# Substitutions in a minibinder against a Savagea DUF1934 protein

The target is a DUF1934 family protein from Savagea, possibly a single domain of it. Its site consists of strands bearing nonpolar and aromatic side chains, bordered by more polar loops.

Target sequence: MEQAIQLKIRSLIQHPGHEPMIEYQKVAGTLFKKARSTYIRYDDRMSGEVIQTTLKVSERELVIFRKGAVTMKLPLTIGLRRAATYSNNGMNMQLESEAERLLVRREEDQYSIDVTYHLYANEDKLGTYELALTYTEATK

Starting 76-residue binder: MESLIDKYKVKYNGVDEASLESILKKILKKFKKYKKDSKILSIYYDEKSKIATLFVRRKDGKIKVFIYYKGKLMFI

Structure prediction before any mutation:
């Protein structure tokens, strides 16, 4: 089952040597439920290029897929470093991703997803990221 | 002629200025394709991890972060 949704997104980015950055966006997206997973897809335009982002939400796991100017797969599990991939114009990198916090909440027709995660290249931490999404299921 | 360190207000540790200038030239070469619609505000470099982080202002006024590591430039 597929439906249109409106997403409110807050992104926090924390890197060494810089103050934390917060960005907000409102964007139309698609919600699709299959078996025990919920998929949320939207076009992320914060990079100045269009990157299709898909969130696969399941019971204790969030996988972030990005496709476009970058291609990424970030599996996020609390307390567990997982193999992740990054590609940009034919440049490939093996990364690791680990969730610090993952909250999925529902109140009536309002849903929220809040994840805080880290990215690593080998043993070096690249940064800490927070992604918070809220949406209401569209009514017809 | 302004050094790259001064021009980009580079914060750094664990490396001398001559070596850092060489590293910065490599980073800027990789960043060249974004220069048309982006301006680097500041750079942070850590020699222990060899990671450089670039704070970049986009045409729309938003700030994005680029990461340079092992000759590769990424944005998340």
């Amino acid at each position: 089952m597929e439906q249109a949704i409106q997403l409110k997104i807050r992104s926090l980015i924390q890197h060494p040597g810089h103050e934390p950055m917060i960005e907000y966006q409102k964007v139309a997206g698609t919600l699709f439920k299959k078996a025990r997973s919920t998929y949320i897809r939207y076009d992320d335009r914060m990079s100045g290029e269009v990157i299709q982002t898909t969130l696969k939400v399941s019971e204790r796991e969030l996988v972030i897929f990005r496709k476009g100017a970058v291609t990424m797969k970030l599996p996020l599990t609390i307390g567990l470093r997982r193999a992740a991939t990054y590609s940009n114009n034919g440049m490939n990198m093996q990364l690791e991703s680990e969730a610090e916090r993952l909250l999925v909440r529902r109140e009536e027709d309002q849903y929220s997803i809040d994840v805080t995660y880290h990215l690593y290249a080998n043993e070096d931490k690249l940064g800490t990221y927070e992604l918070a999404l809220t949406y209401t299921e569209a009514t017809k | 002629m302004e050094s790259l360190i001064d021009k980009y207000k580079v914060k750094y540790n664990g490396v001398d200025e001559a070596s850092l200038e060489s590293i910065l030239k490599k980073i800027l070469k990789k960043f060249k394709k974004y220069k048309k619609d982006s301006k680097i505000l500041s750079i942070y470099y850590d020699e222990k991890s060899k990671i450089a982080t670039l704070f970049v202002r986009r045409k729309d006024g938003k700030i994005k972060v680029f990461i340079y590591y092992k000759g590769k430039l990424m944005f998340i």

All structures and binding effects here come from computational models, and none is measured.

## 1. I67S

Binder Ile67, in strand 4, rests against target His15 and Leu126. With serine there, the modelled interface deteriorates. Ser67 hardly reaches either residue, and binder Tyr69 loses its hydrogen bond to target Asp124. Serine is probably too small and polar to cover this patch.

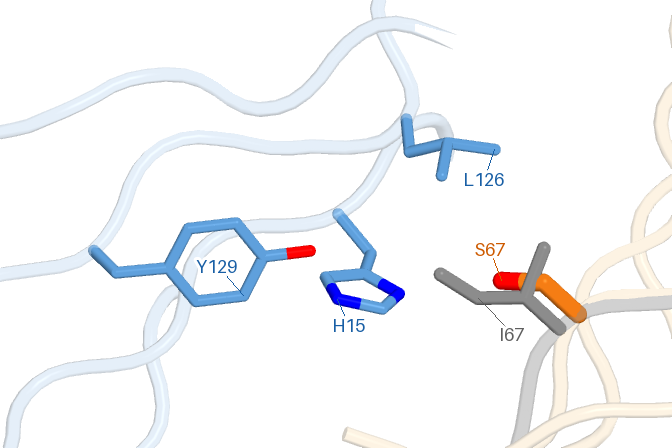
I67S beside target His15, Leu126 and Tyr129, with the old side chain gray, the new one orange and target residues blue. In every panel, a dashed line is a polar contact in that particular model; the discussion ignores those that don't recur across predictions.

## 2. Y44N and K72L

Binder Tyr44 in strand 2 covers target Pro16 and Gly17, while Lys72 in strand 5 touches target Met91 and Met93 and hydrogen-bonds to the Asn92 backbone. The predicted effect is negative. The mutant cannot be placed reliably on the target, so contacts cannot show which substitution is responsible.

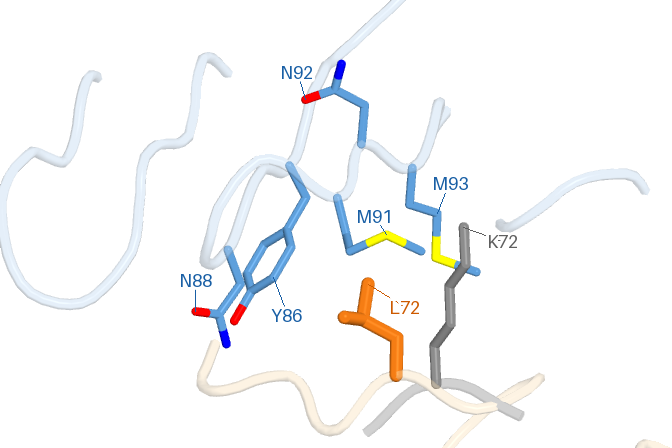
K72L near target Met91, Asn92 and Met93.

## 3. I76F

The binder's terminal Ile76 sits among target Met72, Tyr86, Leu119 and Tyr129. Predicted affinity rises with phenylalanine, and this mutant becomes the running best. Phe76 trades target Tyr129 for Leu95 and adds a backbone hydrogen bond to target Arg66. The larger ring probably fills this hydrophobic pocket better, although binder Ile67 loses touch with target Leu126.

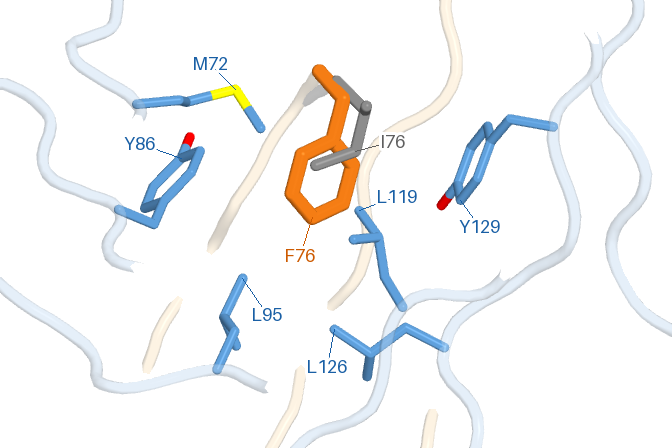
I76F among target Met72, Tyr86, Leu95 and Leu119.

## 4. T53S and K72M

Binder Thr53, in strand 3, touches target His15, and Lys72 lies along target Met91 to Met93. By the model, this mutant is less likely to bind. Ser53 hydrogen-bonds to target His18 but leaves His15, while the methionine adds target Tyr86, Ser87 and Asn88 and gives up the Asn92 bond. Losing threonine's methyl group may outweigh the added contacts, though that change is not isolated.

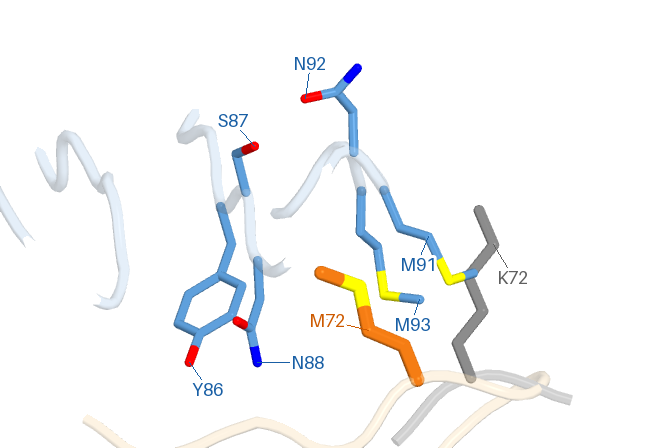
K72M beside target Tyr86, Asn88, Met91 and Met93.

## 5. Y44L, S49G and I51W

In the binder, Tyr44 covers target Pro16 and Gly17, loop residue Ser49 meets target Asp124, and Ile51 in strand 3 meets target Leu126. The modelled interface deteriorates sharply. No dependable binding arrangement emerges. A lost ring, a looser loop and crowding by tryptophan are all possible causes.

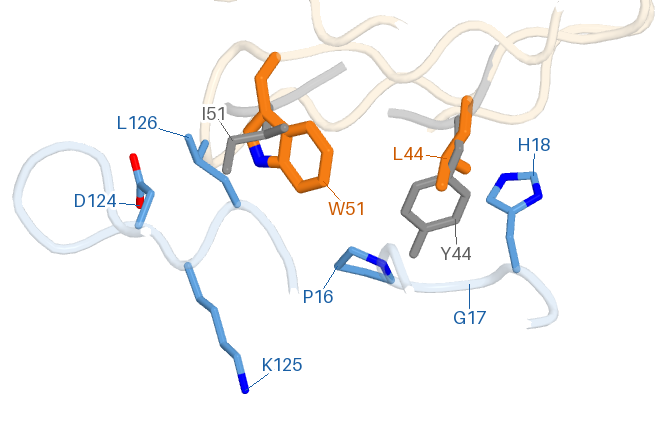
I51W and Y44L near target Pro16, Gly17 and Leu126.

## 6. I51M, I63K and K70D

Binder Ile51 contacts target Leu126, Ile63 in strand 4 contacts target Met21, and loop residue Lys70 grazes target Asn122. The combination is predicted to be beneficial, and all three substitutions join the running best. Met51 and Lys63 keep the same partners, while Asp70 brushes target Met93. Binder Thr53 gains a hydrogen bond to the target's Pro16 backbone, and binder Met74 reaches target Leu126. The gain may come from these neighbors settling, but no single substitution can be credited.

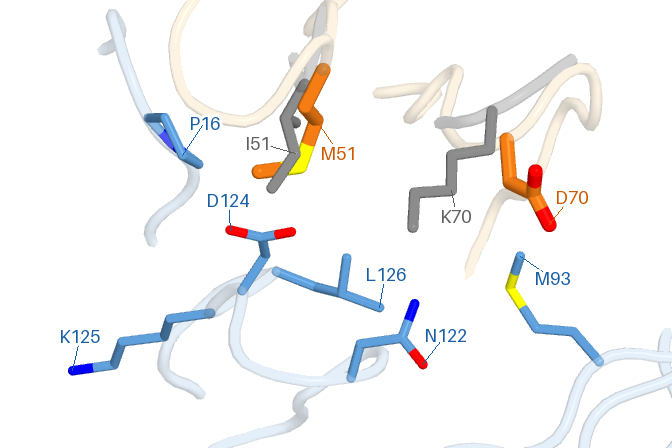
I51M and K70D with target Met93, Asn122 and Leu126.

## 7. K72A

Binder Lys72 still touches target Met91 and Met93 and bonds to the Asn92 backbone. Alanine leaves predicted affinity about level, so the running best stands. Of those partners Ala72 keeps only Met91, suggesting that the lysine's hydrogen bond adds little.

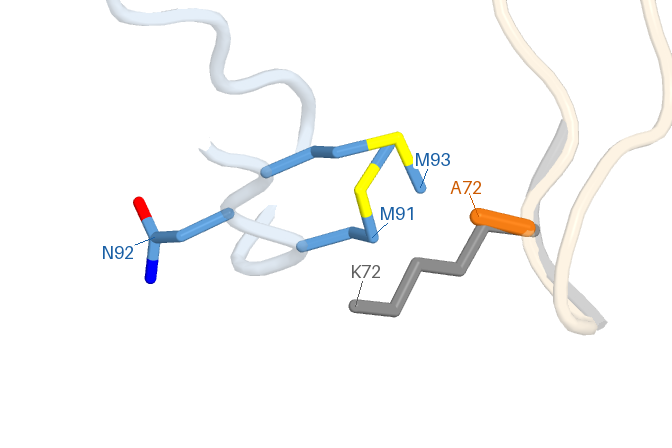
K72A beside target Met91, Asn92 and Met93.

## 8. F75Y

Binder Phe75, in strand 5, lies against target Ser47, Ala69 and Val70, with a backbone hydrogen bond to target Tyr86. The substitution is predicted to be neutral and is not kept. Tyr75 retains only Val70 and the backbone bond, which may be the contacts that matter most.

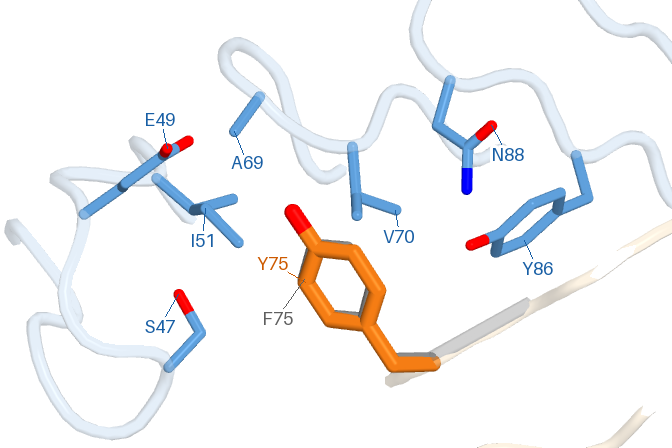
F75Y near target Ser47, Ala69, Val70 and Tyr86.

## 9. S49K and K72M

Binder Ser49 touches target Asp124, and Lys72 runs beside target Met91 to Met93. The model finds this mutant about as likely to bind as the running best, which stays. Lys49 adds a hydrogen bond to the target's Lys125 backbone, and the methionine again reaches target Tyr86 to Asn88. The binder shifts, however, losing hydrogen bonds to target Pro16 and Ser47, so gains and losses may cancel.

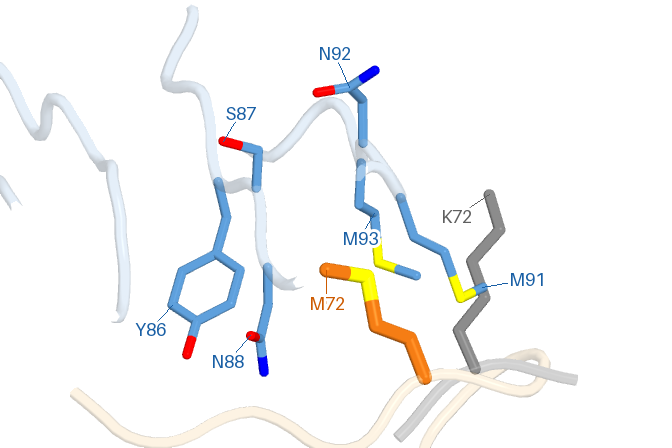
K72M with target Tyr86, Ser87, Asn88 and Met91.

## 10. S42Q and R58Y

Binder Ser42 in strand 2 skims target His18. Arg58 in strand 3 leans on target Ser47 and Gly48, hydrogen-bonding to the Ser47 backbone. Predicted affinity falls. Gln42 contacts His18 and Tyr58 bonds to Ser47, but binder Lys64 loses its hydrogen bond to that serine and Phe75 its contact. A weaker hold on this target loop is a plausible cause.

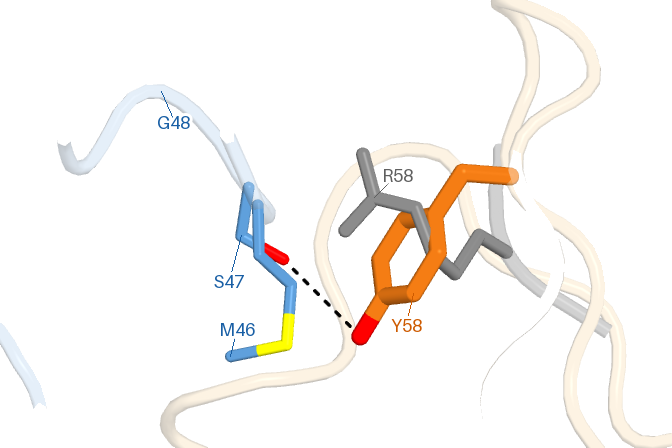
R58Y beside target Met46, Ser47 and Gly48.

## 11. K33S

Binder Lys33, in helix 2, only just reaches target Asn89. The predicted effect is negligible, and lysine stays. Ser33 has no lasting target contact, consistent with a peripheral position.

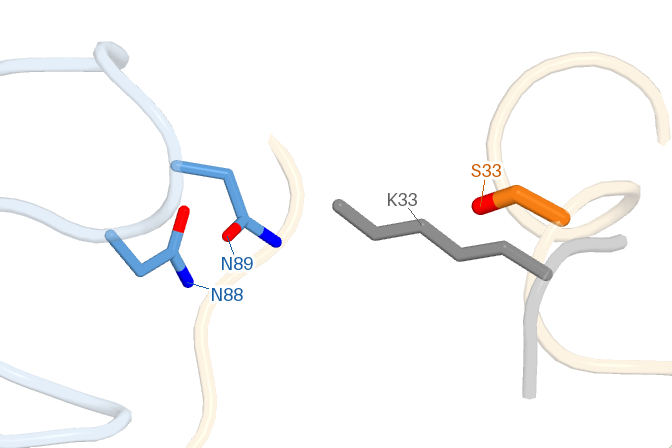
K33S near target Asn88 and Asn89.

## 12. S49R

Binder Ser49 sits against target Asp124. With arginine, the modelled interface is about as good, and the running best is unchanged. Arg49 touches Asp124 without forming a salt bridge, which may be why the complementary charge brings no gain.

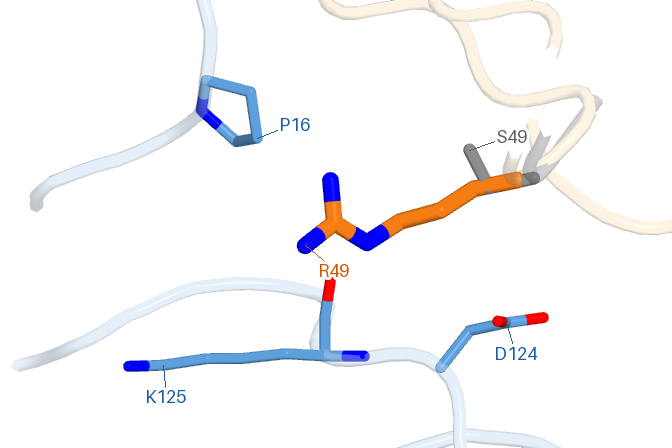
S49R with target Pro16, Asp124 and Lys125.

## 13. M51Q and R58S

Binder Met51 contacts target Leu126, and Arg58 holds target Ser47 and Gly48. This pair is predicted to be deleterious. Gln51 keeps Leu126 and bonds to the target's Lys125 backbone, but Ser58 has no steady partner, and binder Lys64 again loses its Ser47 bond. As in mutant 10, removing the long arginine is a likely but unisolated cause.

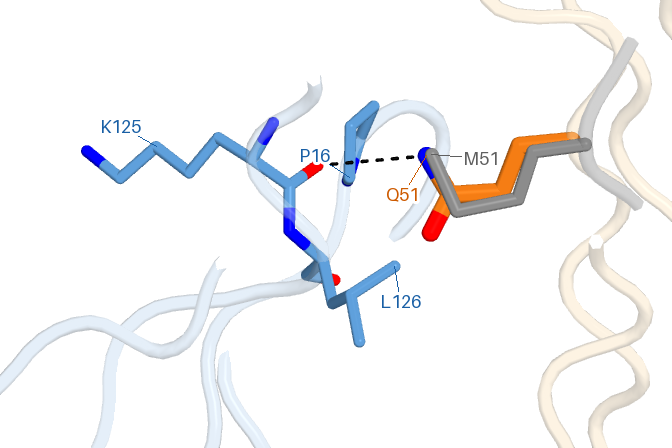
M51Q beside target Pro16, Lys125 and Leu126.

## 14. D70M

Binder Asp70 makes glancing contact with target Met93 from its loop. Predicted affinity hardly moves, so aspartate stays. Met70 merely brushes target Asn122, probably burying too little surface for its hydrophobicity to help.

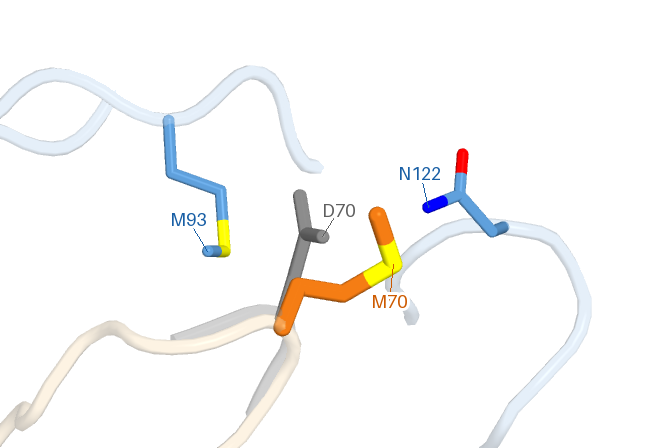
D70M near target Met93 and Asn122.

## 15. F55V and V65A

Binder Phe55 in strand 3 touches target His18 and Met21, and Val65 in strand 4 touches target His15 and Met21. The modelled interface improves, and both substitutions enter the running best. Val55 keeps its partners, while Ala65 exchanges target His15 for Ile13. Binder Ser42 and Thr53 both gain hydrogen bonds to target His18, although Arg58 loses its bond to target Ser47. Together, the smaller side chains may give the histidine room to meet polar partners.

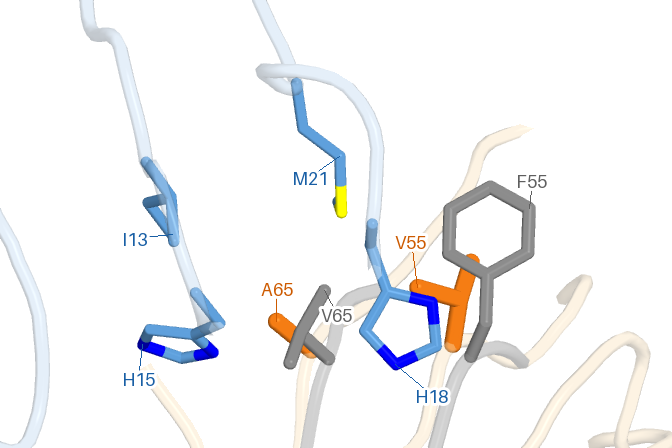
V65A and F55V among target Ile13, His15, His18 and Met21.

## 16. K64H and L73M

Binder Lys64 in strand 4 hydrogen-bonds to the target's Ser47 backbone, and Leu73 in strand 5 bonds through its own backbone to target Asn88. The predicted effect is neutral, and neither substitution is kept. His64 touches Ser47 without the bond, perhaps offset by a new salt bridge from binder Lys62 to target Glu23. Met73 preserves the backbone bond, which needs no particular side chain.

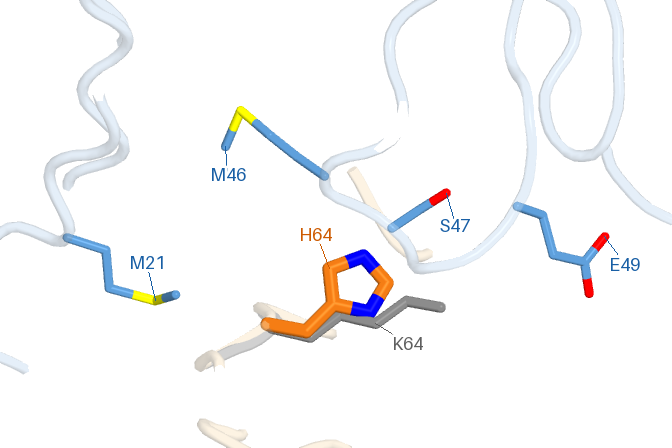
K64H near target Met46, Ser47 and Glu49.

## 17. F75Y

Binder Phe75 now contacts target Glu49 as well as Ser47, Ala69 and Val70. In this background, tyrosine leaves predicted binding much the same and is not adopted. Tyr75 keeps target Ser47, Val70 and the bond to Tyr86, so its hydroxyl appears tolerated without being useful.

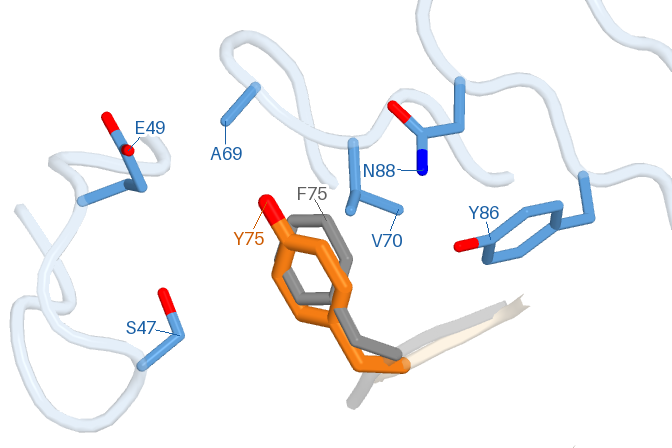
F75Y beside target Ser47, Glu49, Val70 and Tyr86.

## The final design and what the target wants

The best design is mutant 15, which carries I51M, F55V, I63K, V65A, K70D and I76F. By the model it is far more likely to bind than the start, and its interface is confidently predicted.

Final sequence: MESLIDKYKVKYNGVDEASLESILKKILKKFKKYKKDSKILSIYYDEKSKMATLVVRRKDGKKKAFIYYDGKLMFF

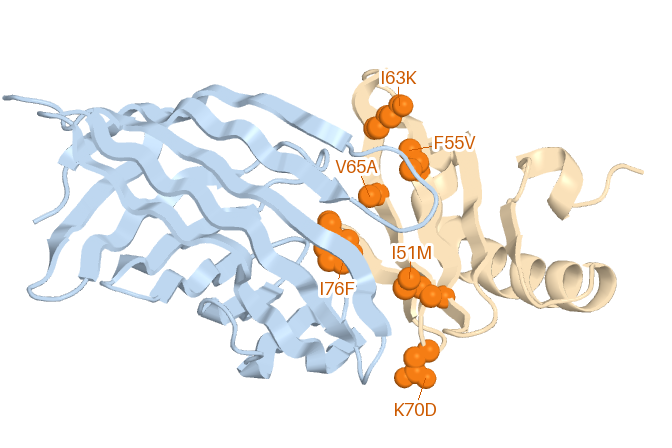
The final complex, with the target pale blue, the binder pale orange and side chains that differ from the start as orange spheres.

The predictions favor nonpolar side chains over the target's strands: phenylalanine at binder position 76 for the pocket of target Met72, Tyr86 and Leu119, and isoleucine at 67 against target His15 and Leu126. Either phenylalanine or tyrosine serves at 75. Near target His18 and Met21, they favor small nonpolar residues at binder positions 55 and 65 together, with Ser42 and Thr53 supplying hydrogen bonds.

Binder Tyr44 and Arg58, which each hold a target loop, seem worth keeping, as does Thr53, though all were replaced only alongside other substitutions. Binder positions 33, 49, 70 and 72 tolerate the single substitutions tried, without predicted gain. The models argue against a small polar residue at 67, and against adding contacts at the rim while giving up the hold on the target loops around Pro16 and Ser47.